Client: What is the target, and where does the binder sit?

Consultant: It is a DUF7352 domain-containing protein, or possibly one domain of it, from a Candidatus Pacearchaeota archaeon. The site consists mostly of strands, with some adjoining loops. Nothing here is measured: the structures and all effects on binding come from computation.

Client: The target sequence is: MTTIWKFPVNISDTLTIMMPKGARILTVDTQREQPCLWAVIDEDAPLVLREFVVRGTGHDLADIDDLAYVGTFQTQQGHLIWHLFERRIITLHDVDSGGSDDGDVKVGLTA

The starting design, an 81-residue helical minibinder, is: MIEELRLRIVEILNRLPGYLAPVFFNNLPIQGDAEFPEEFERRGREVLASLPEEHRPAFREAVEVARRLAEALLAEREAAQ

This is the structural model for those sequences.
Amino acid sequence: MTTIWKFPVNISDTLTIMMPKGARILTVDTQREQPCLWAVIDEDAPLVLREFVVRGTGHDLADIDDLAYVGTFQTQQGHLIWHLFERRIITLHDVDSGGSDDGDVKVGLTA
Amino acid sequence: MIEELRLRIVEILNRLPGYLAPVFFNNLPIQGDAEFPEEFERRGREVLASLPEEHRPAFREAVEVARRLAEALLAEREAAQ
């Protein structure tokens, strides 16, 4: 069955989230001071691990080319502003092609 | 290792009906962001009591691995500070 699940997001330099394979992230937001993301998922798909990072406004982002933007959320009644990114996956075929593959198509992941 | 513990949880949850996965990761502090000992014991007990009895043994196994994962994550965070 295809449906929407909520996943908690910890504010951390890196985090790993268990998600059904092929999950399509819709948005990230804060629900009662708990950051969460929502994604369209297939309940019958096996869980896999996906890697994310959280960065505050003004923080260093030297690794931006390795990241795909997901969304922006606020904590402490708007005093702290955070940005969620997903770390791009480098596969063996990407290495063989000299890294010219631009197949990361997380369209609609911006907030 | 943290990665091995995460993969064990994934393996167990993949043997259960899919709707139990969000019950697991939305109710257990497996990212090491809660007061671990007291909150984990309370949440674990509440979640298990809410499940059909047929799924409790496997789910309890996942909760035990999650306990080890939470401890490892807290230890890693303390070492980084």

How do they meet?

Consultant: The binder's first helix lies against target T16, M18, P46, L47 and L49, and its second against W5, F7, N10 and M18. Binder N14, N26 and Q31 hydrogen-bond to the target's backbone. Each new design is compared with the template, meaning the best design so far.

Client: Give me the expected binding outcome of L20Q relative to the template.

Consultant: Likely comparable, so the template stays. Neither leucine nor glutamine holds a steady contact from this spot in the second helix. The pose shifts, with binder L13 gaining target M18 while binder R6 and I9 lose it, and the changes may offset each other.

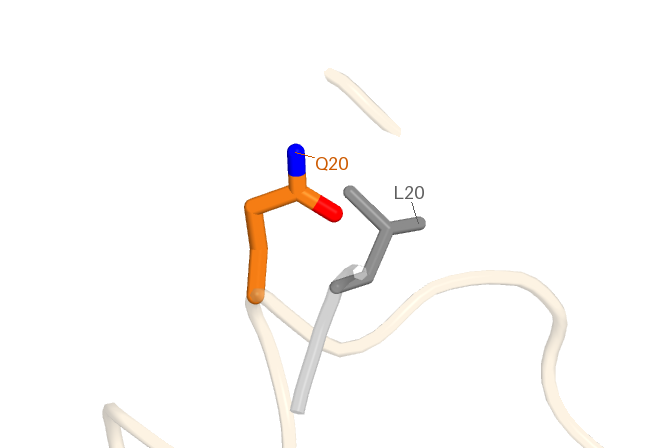
Close-up of L20Q, with the old side chain gray and the new one orange; target residues, blue in these views, are too distant to appear. The close-ups each come from a single predicted structure, whose polar contacts are dashed; a bond that most other predictions lack is treated as absent in the text.

Client: Is the L7E design predicted to be a stronger binder?

Consultant: Yes, stronger, and it becomes the template. In the first helix, leucine rests against target L49, which glutamate only grazes. Binder Q31 gains contacts with target P8 and M18, while others with W5, F7 and T16 disappear. Any benefit may be indirect, since the glutamate finds no new partner.

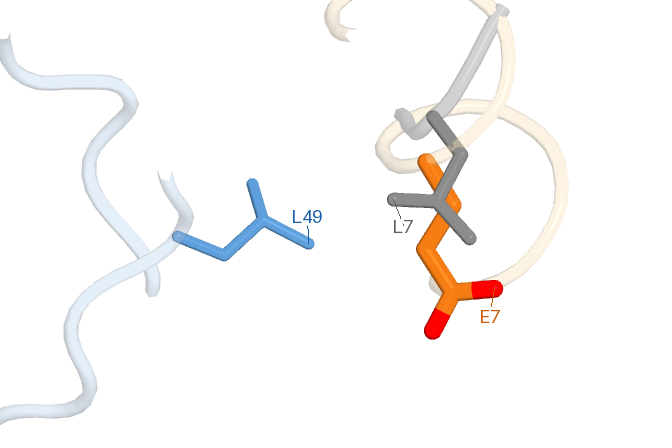
Close-up of L7E with target L49.

Client: Does D33N show enhanced affinity in the predictions?

Consultant: No, comparable, and it is not kept. Aspartate and asparagine both just brush target N10 from a binder loop, so the charge seems to matter little.

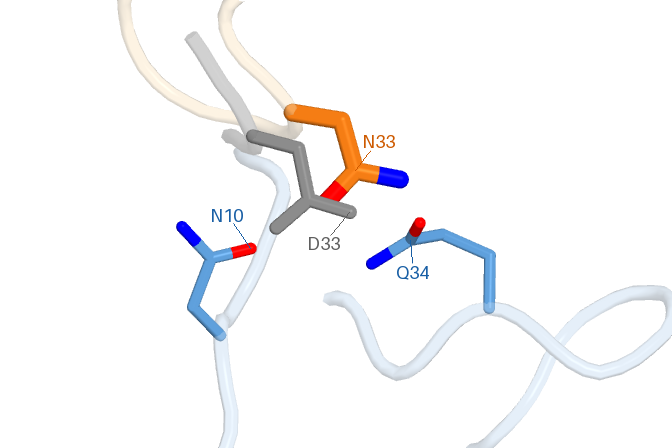
Close-up of D33N with target N10 and Q34.

Client: What happens to binding if we go with L28W?

Consultant: It is predicted to get much weaker. The leucine, in the second helix, has no lasting target contact, and the tryptophan design cannot be placed reliably on the target. The contacts leave this unexplained.

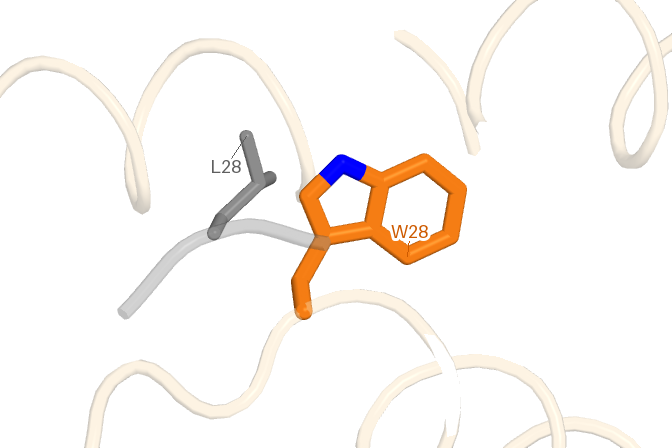
Close-up of L28W, with no target residue near enough to draw.

Client: What is the expected outcome of I30V with G32E?

Consultant: Likely severely impaired, with no dependable pose. Binder I30 lies against target M18, and loop residue G32 skims target P8 and N10. Valine shortens a hydrophobic side chain, while glutamate adds bulk and charge and restricts the backbone. Either could be responsible.

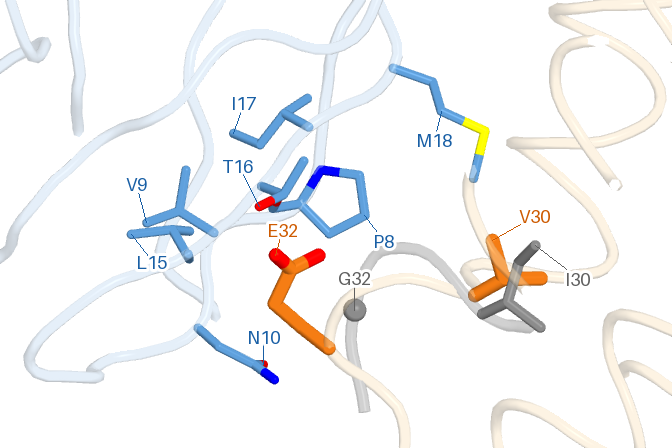
Close-up of I30V and G32E with target residues including P8, N10, T16 and M18.

Client: Is P17M a stronger binder in the model?

Consultant: No, far weaker, and its placement is uncertain. The proline makes no steady target contact. Its rigid ring may shape the loop between the first two helices, but that is an inference.

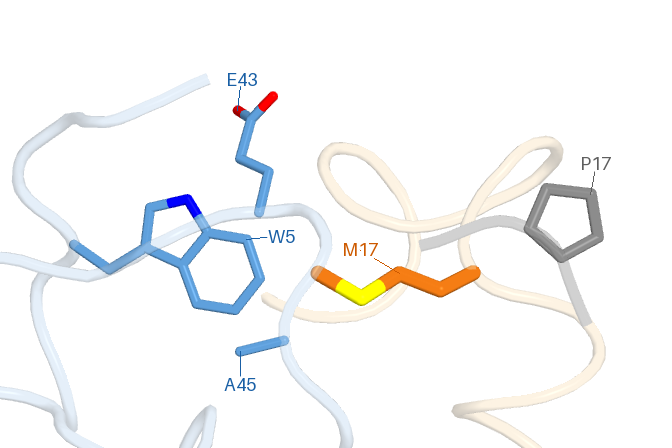
Close-up of P17M, laid onto the earlier design's pose, with target W5, E43 and A45.

Client: Do L20Q, L28W and D33N together enhance the computed affinity?

Consultant: Yes, and all three enter the template. Positions 20 and 28 still lack steady contacts, and 33 still only brushes target N10. The pose moves, however: binder L13, Y19 and P22 gain target M18, W5 and L47 respectively, while binder I9 and F25 lose contacts. None of these edits helps alone, and L28W alone is very harmful, so the gain appears to belong to the combination.

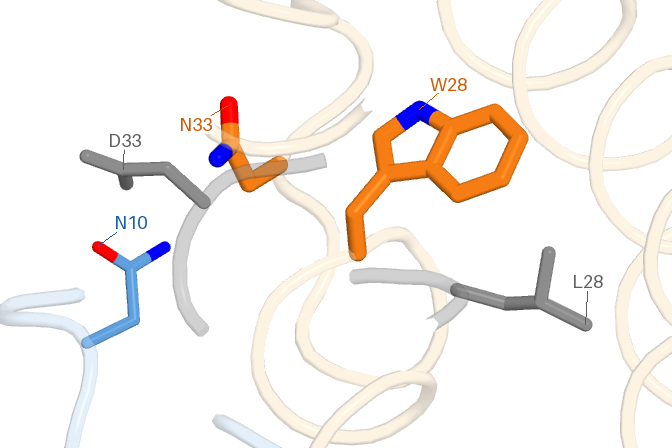
Close-up of D33N and L28W with target N10.

Client: What happens to binding with I30K?

Consultant: The model has it weakening sharply. In this template, isoleucine nestles against target T16, M18 and L49, whereas lysine merely grazes T16. Binder Q31 also loses its hydrogen bonds to the backbone of target P8 and N10. A charged side chain probably suits this largely hydrophobic patch poorly.

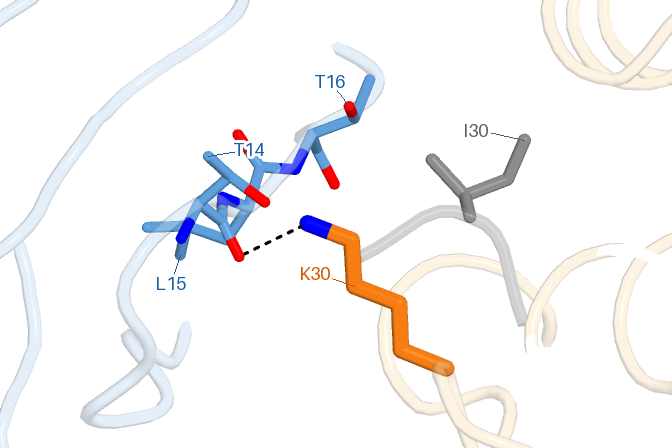
Close-up of I30K, with the old binder laid onto the new pose, showing target T14, L15 and T16.

Client: Give me the expected outcome of Y19M.

Consultant: Likely comparable, so tyrosine stays. From the binder's loop, both side chains lean on target W5, and methionine also reaches target P20. An aromatic ring seems unnecessary for this contact.

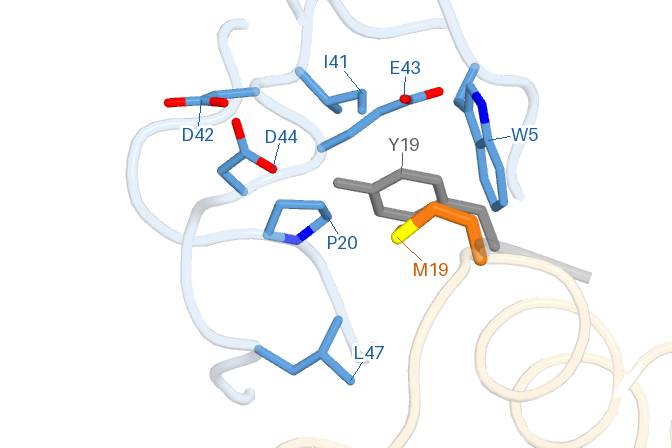
Close-up of Y19M with target residues including W5, P20, E43 and L47.

Client: Is the design with L13I, I30H and Q31H predicted to be stronger?

Consultant: No, weaker. Binder position 13 keeps target M18 and adds L47. H30, though, leaves the hydrophobic patch to hydrogen-bond with target N10, and H31 loses glutamine's backbone bonds along with its contacts to target L15 and I17. The histidines are the likelier cause, though no edit is isolated here.

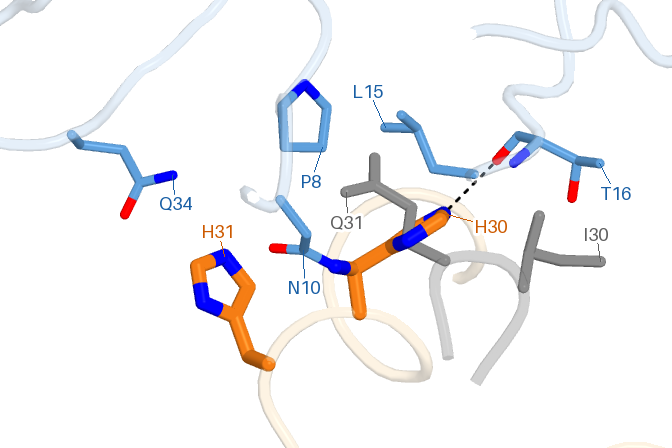
Close-up of I30H and Q31H, with the old binder laid onto the new pose, showing target P8, N10, L15, T16 and Q34.

Client: Do E7D, N27A and I30L enhance the modelled affinity?

Consultant: No, it is diminished. Binder E7 lies against target L49 in this template, and the shorter aspartate hardly reaches it. Alanine gives up N27's contact with target P8. Leucine keeps target M18 but loses T16 and L49, hinting that shape matters at position 30 as well as hydrophobicity. Any of these losses could contribute.

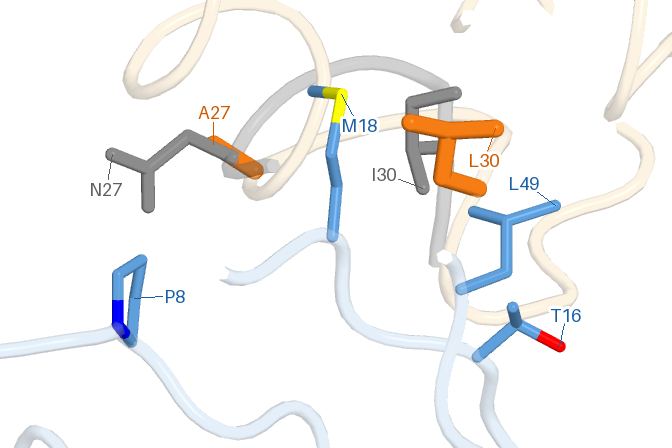
Close-up of I30L and N27A with target P8, T16, M18 and L49.

Client: What happens if we go with N14E and Y19L?

Consultant: Predicted binding gets much weaker, and the contacts do not show why. Binder E14 retains asparagine's contacts with target P46 and L47, including the backbone hydrogen bond, and binder L19 still meets target W5. The added charge or leucine's shape might be costly.

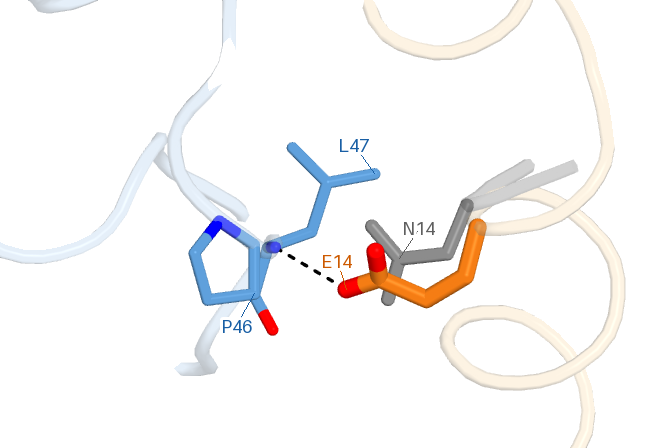
Close-up of N14E with target P46 and L47.

Client: What is the expected outcome of R6Q, E7I and Q31M?

Consultant: Likely greatly impaired. Binder position 6 loosens its hold on target T16 and L49, and position 7 on L49. Methionine lacks glutamine's hydrogen-bonding amide and keeps no steady contact, while binder I30 slips off target T16 and M18. Losing the amide is a plausible cause, but the edits cannot be separated.

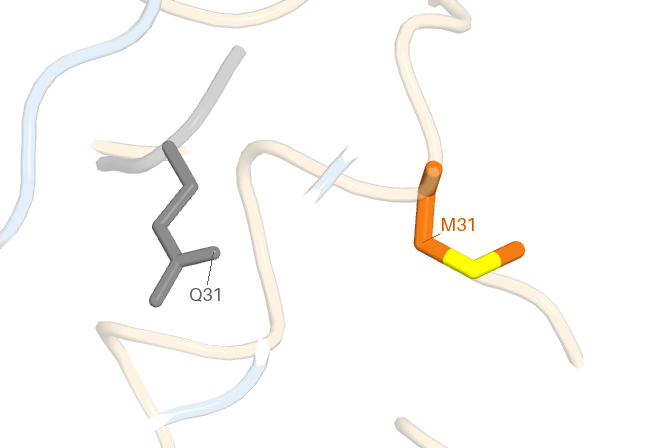
Close-up of Q31M, with the old binder laid onto the new pose and no target residue near enough to draw.

Client: Is N27P a stronger binder by prediction?

Consultant: No, weaker. Proline keeps asparagine's contact with target P8, but binder I30 loses target M18. Proline has no backbone NH and may distort the second helix enough to displace I30.

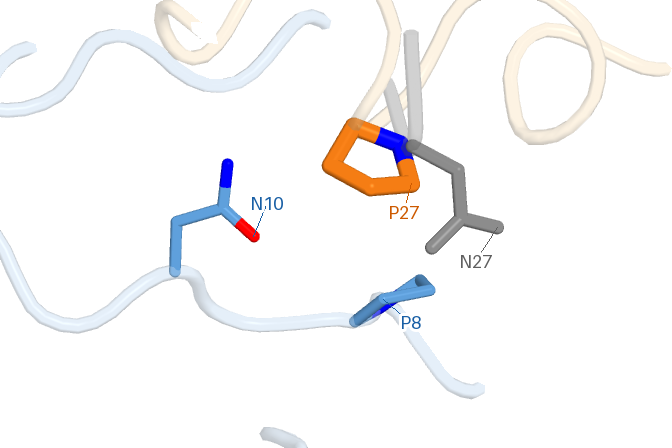
Close-up of N27P with target P8 and N10.

Client: Do N26M and E64R show enhanced computed affinity?

Consultant: Yes, greatly enhanced, and both join the template. Binder N26 touches target P8 and M18 and hydrogen-bonds to the M18 backbone, whereas methionine only skims M18. Position 64, in the fourth helix, has no steady contact before or after. The pose shifts: binder Q20 now meets target W5 and bonds to the K6 backbone, and binder V23 gains target F7, while binder Y19 and P22 lose W5 and L47. This reseating of the second helix may explain the gain, but neither edit can be credited alone.

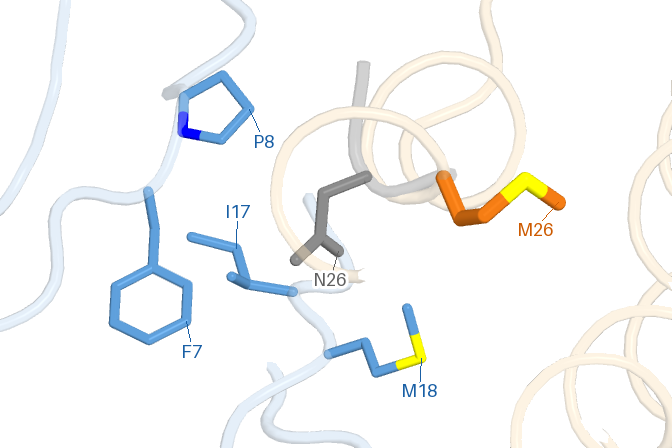
Close-up of N26M with target F7, P8, I17 and M18.

Client: What happens to binding with G18Y?

Consultant: It is expected to drop steeply. The loop glycine lightly touches target W5 and E43, and tyrosine makes no steady contact despite its size. The loop may need glycine's small size or backbone freedom.

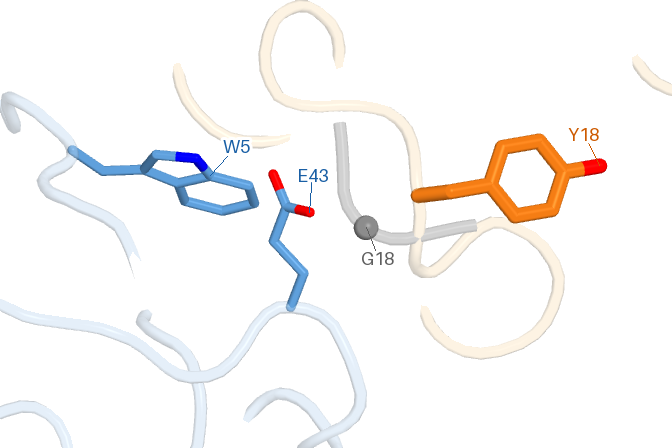
Close-up of G18Y with target W5 and E43.

Client: Give me the expected outcome of I30E.

Consultant: Likely severely impaired. Isoleucine's contacts with target T16, M18 and L49 shrink to a glancing touch on T16, and binder Q31 loses target L15. With lysine also faring badly, the patch seems to disfavor either charge.

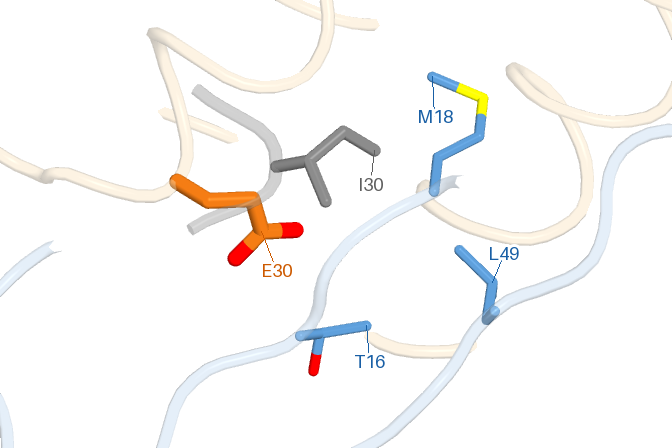
Close-up of I30E with target T16, M18 and L49.

Client: Is I30D predicted to bind more strongly?

Consultant: No, far more weakly. The short, charged aspartate keeps none of isoleucine's contacts, and binder Q31 loses hydrogen bonds to target P8 and N10. New contacts from binder N27 and P29 apparently cannot compensate.

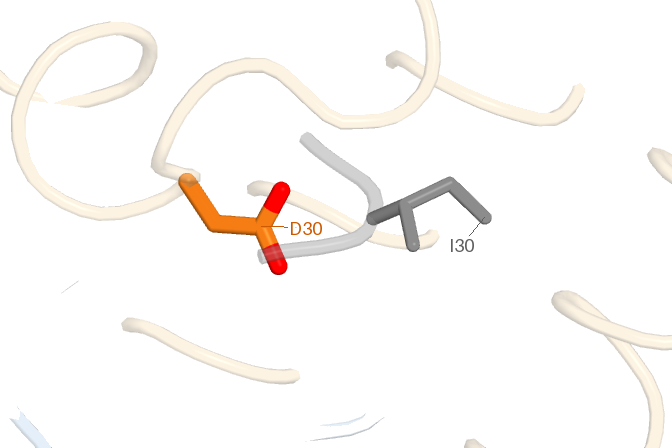
Close-up of I30D, with the old binder laid onto the new pose and no target residue near enough to draw.

Client: Do L13I and Q20S enhance the predicted affinity?

Consultant: No, it is comparable, and the template stays. Binder I13 keeps target L47 but loses M18, which binder I30 also loses. Serine still meets target W5 but lacks glutamine's bond to the K6 backbone, so that bond seems dispensable in this pairing.

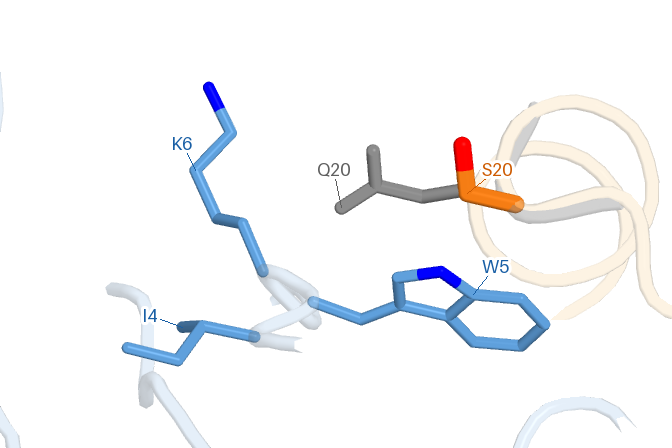
Close-up of Q20S with target I4, W5 and K6.

Client: Which design is best overall?

Consultant: The one carrying L7E, L20Q, N26M, L28W, D33N and E64R. It is predicted to bind far better than the start, with a confidently modelled interface.

Its sequence is: MIEELRERIVEILNRLPGYQAPVFFMNWPIQGNAEFPEEFERRGREVLASLPEEHRPAFREAVRVARRLAEALLAEREAAQ

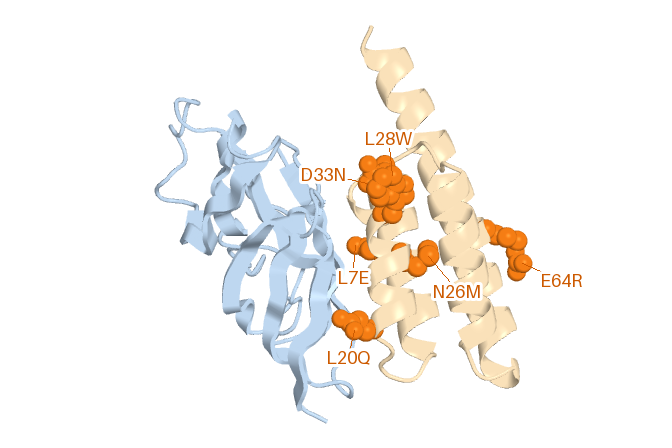
The whole final complex, with the target pale blue, the binder pale orange and side chains that differ from the start as orange spheres.

Client: So what does this target want from a binder?

Consultant: The predictions favor hydrophobic cover for target M18, L47 and L49, supplied by binder V10, L13 and I30, with V23 and F24 covering the stretch from target W5 to P8. Position 30 has the clearest preference: isoleucine, with every charged replacement tried faring far worse.

Around that core, they favor amide side chains that hydrogen-bond to the target's backbone: binder N14 to L47, N27 to M18, and Q31 to P8 and N10. The evidence for N14 and Q31 comes from the contacts and from combined edits, so it is less direct. Binder positions 13, 19, 20 and 33 tolerate some change.

The predictions argue against charge at binder position 30, proline at 27, and replacing the loop's P17 or G18 with large side chains. They also favor judging edits in combination, because the gains come with rearranged contacts elsewhere, and an edit that hurts alone can belong to a better design.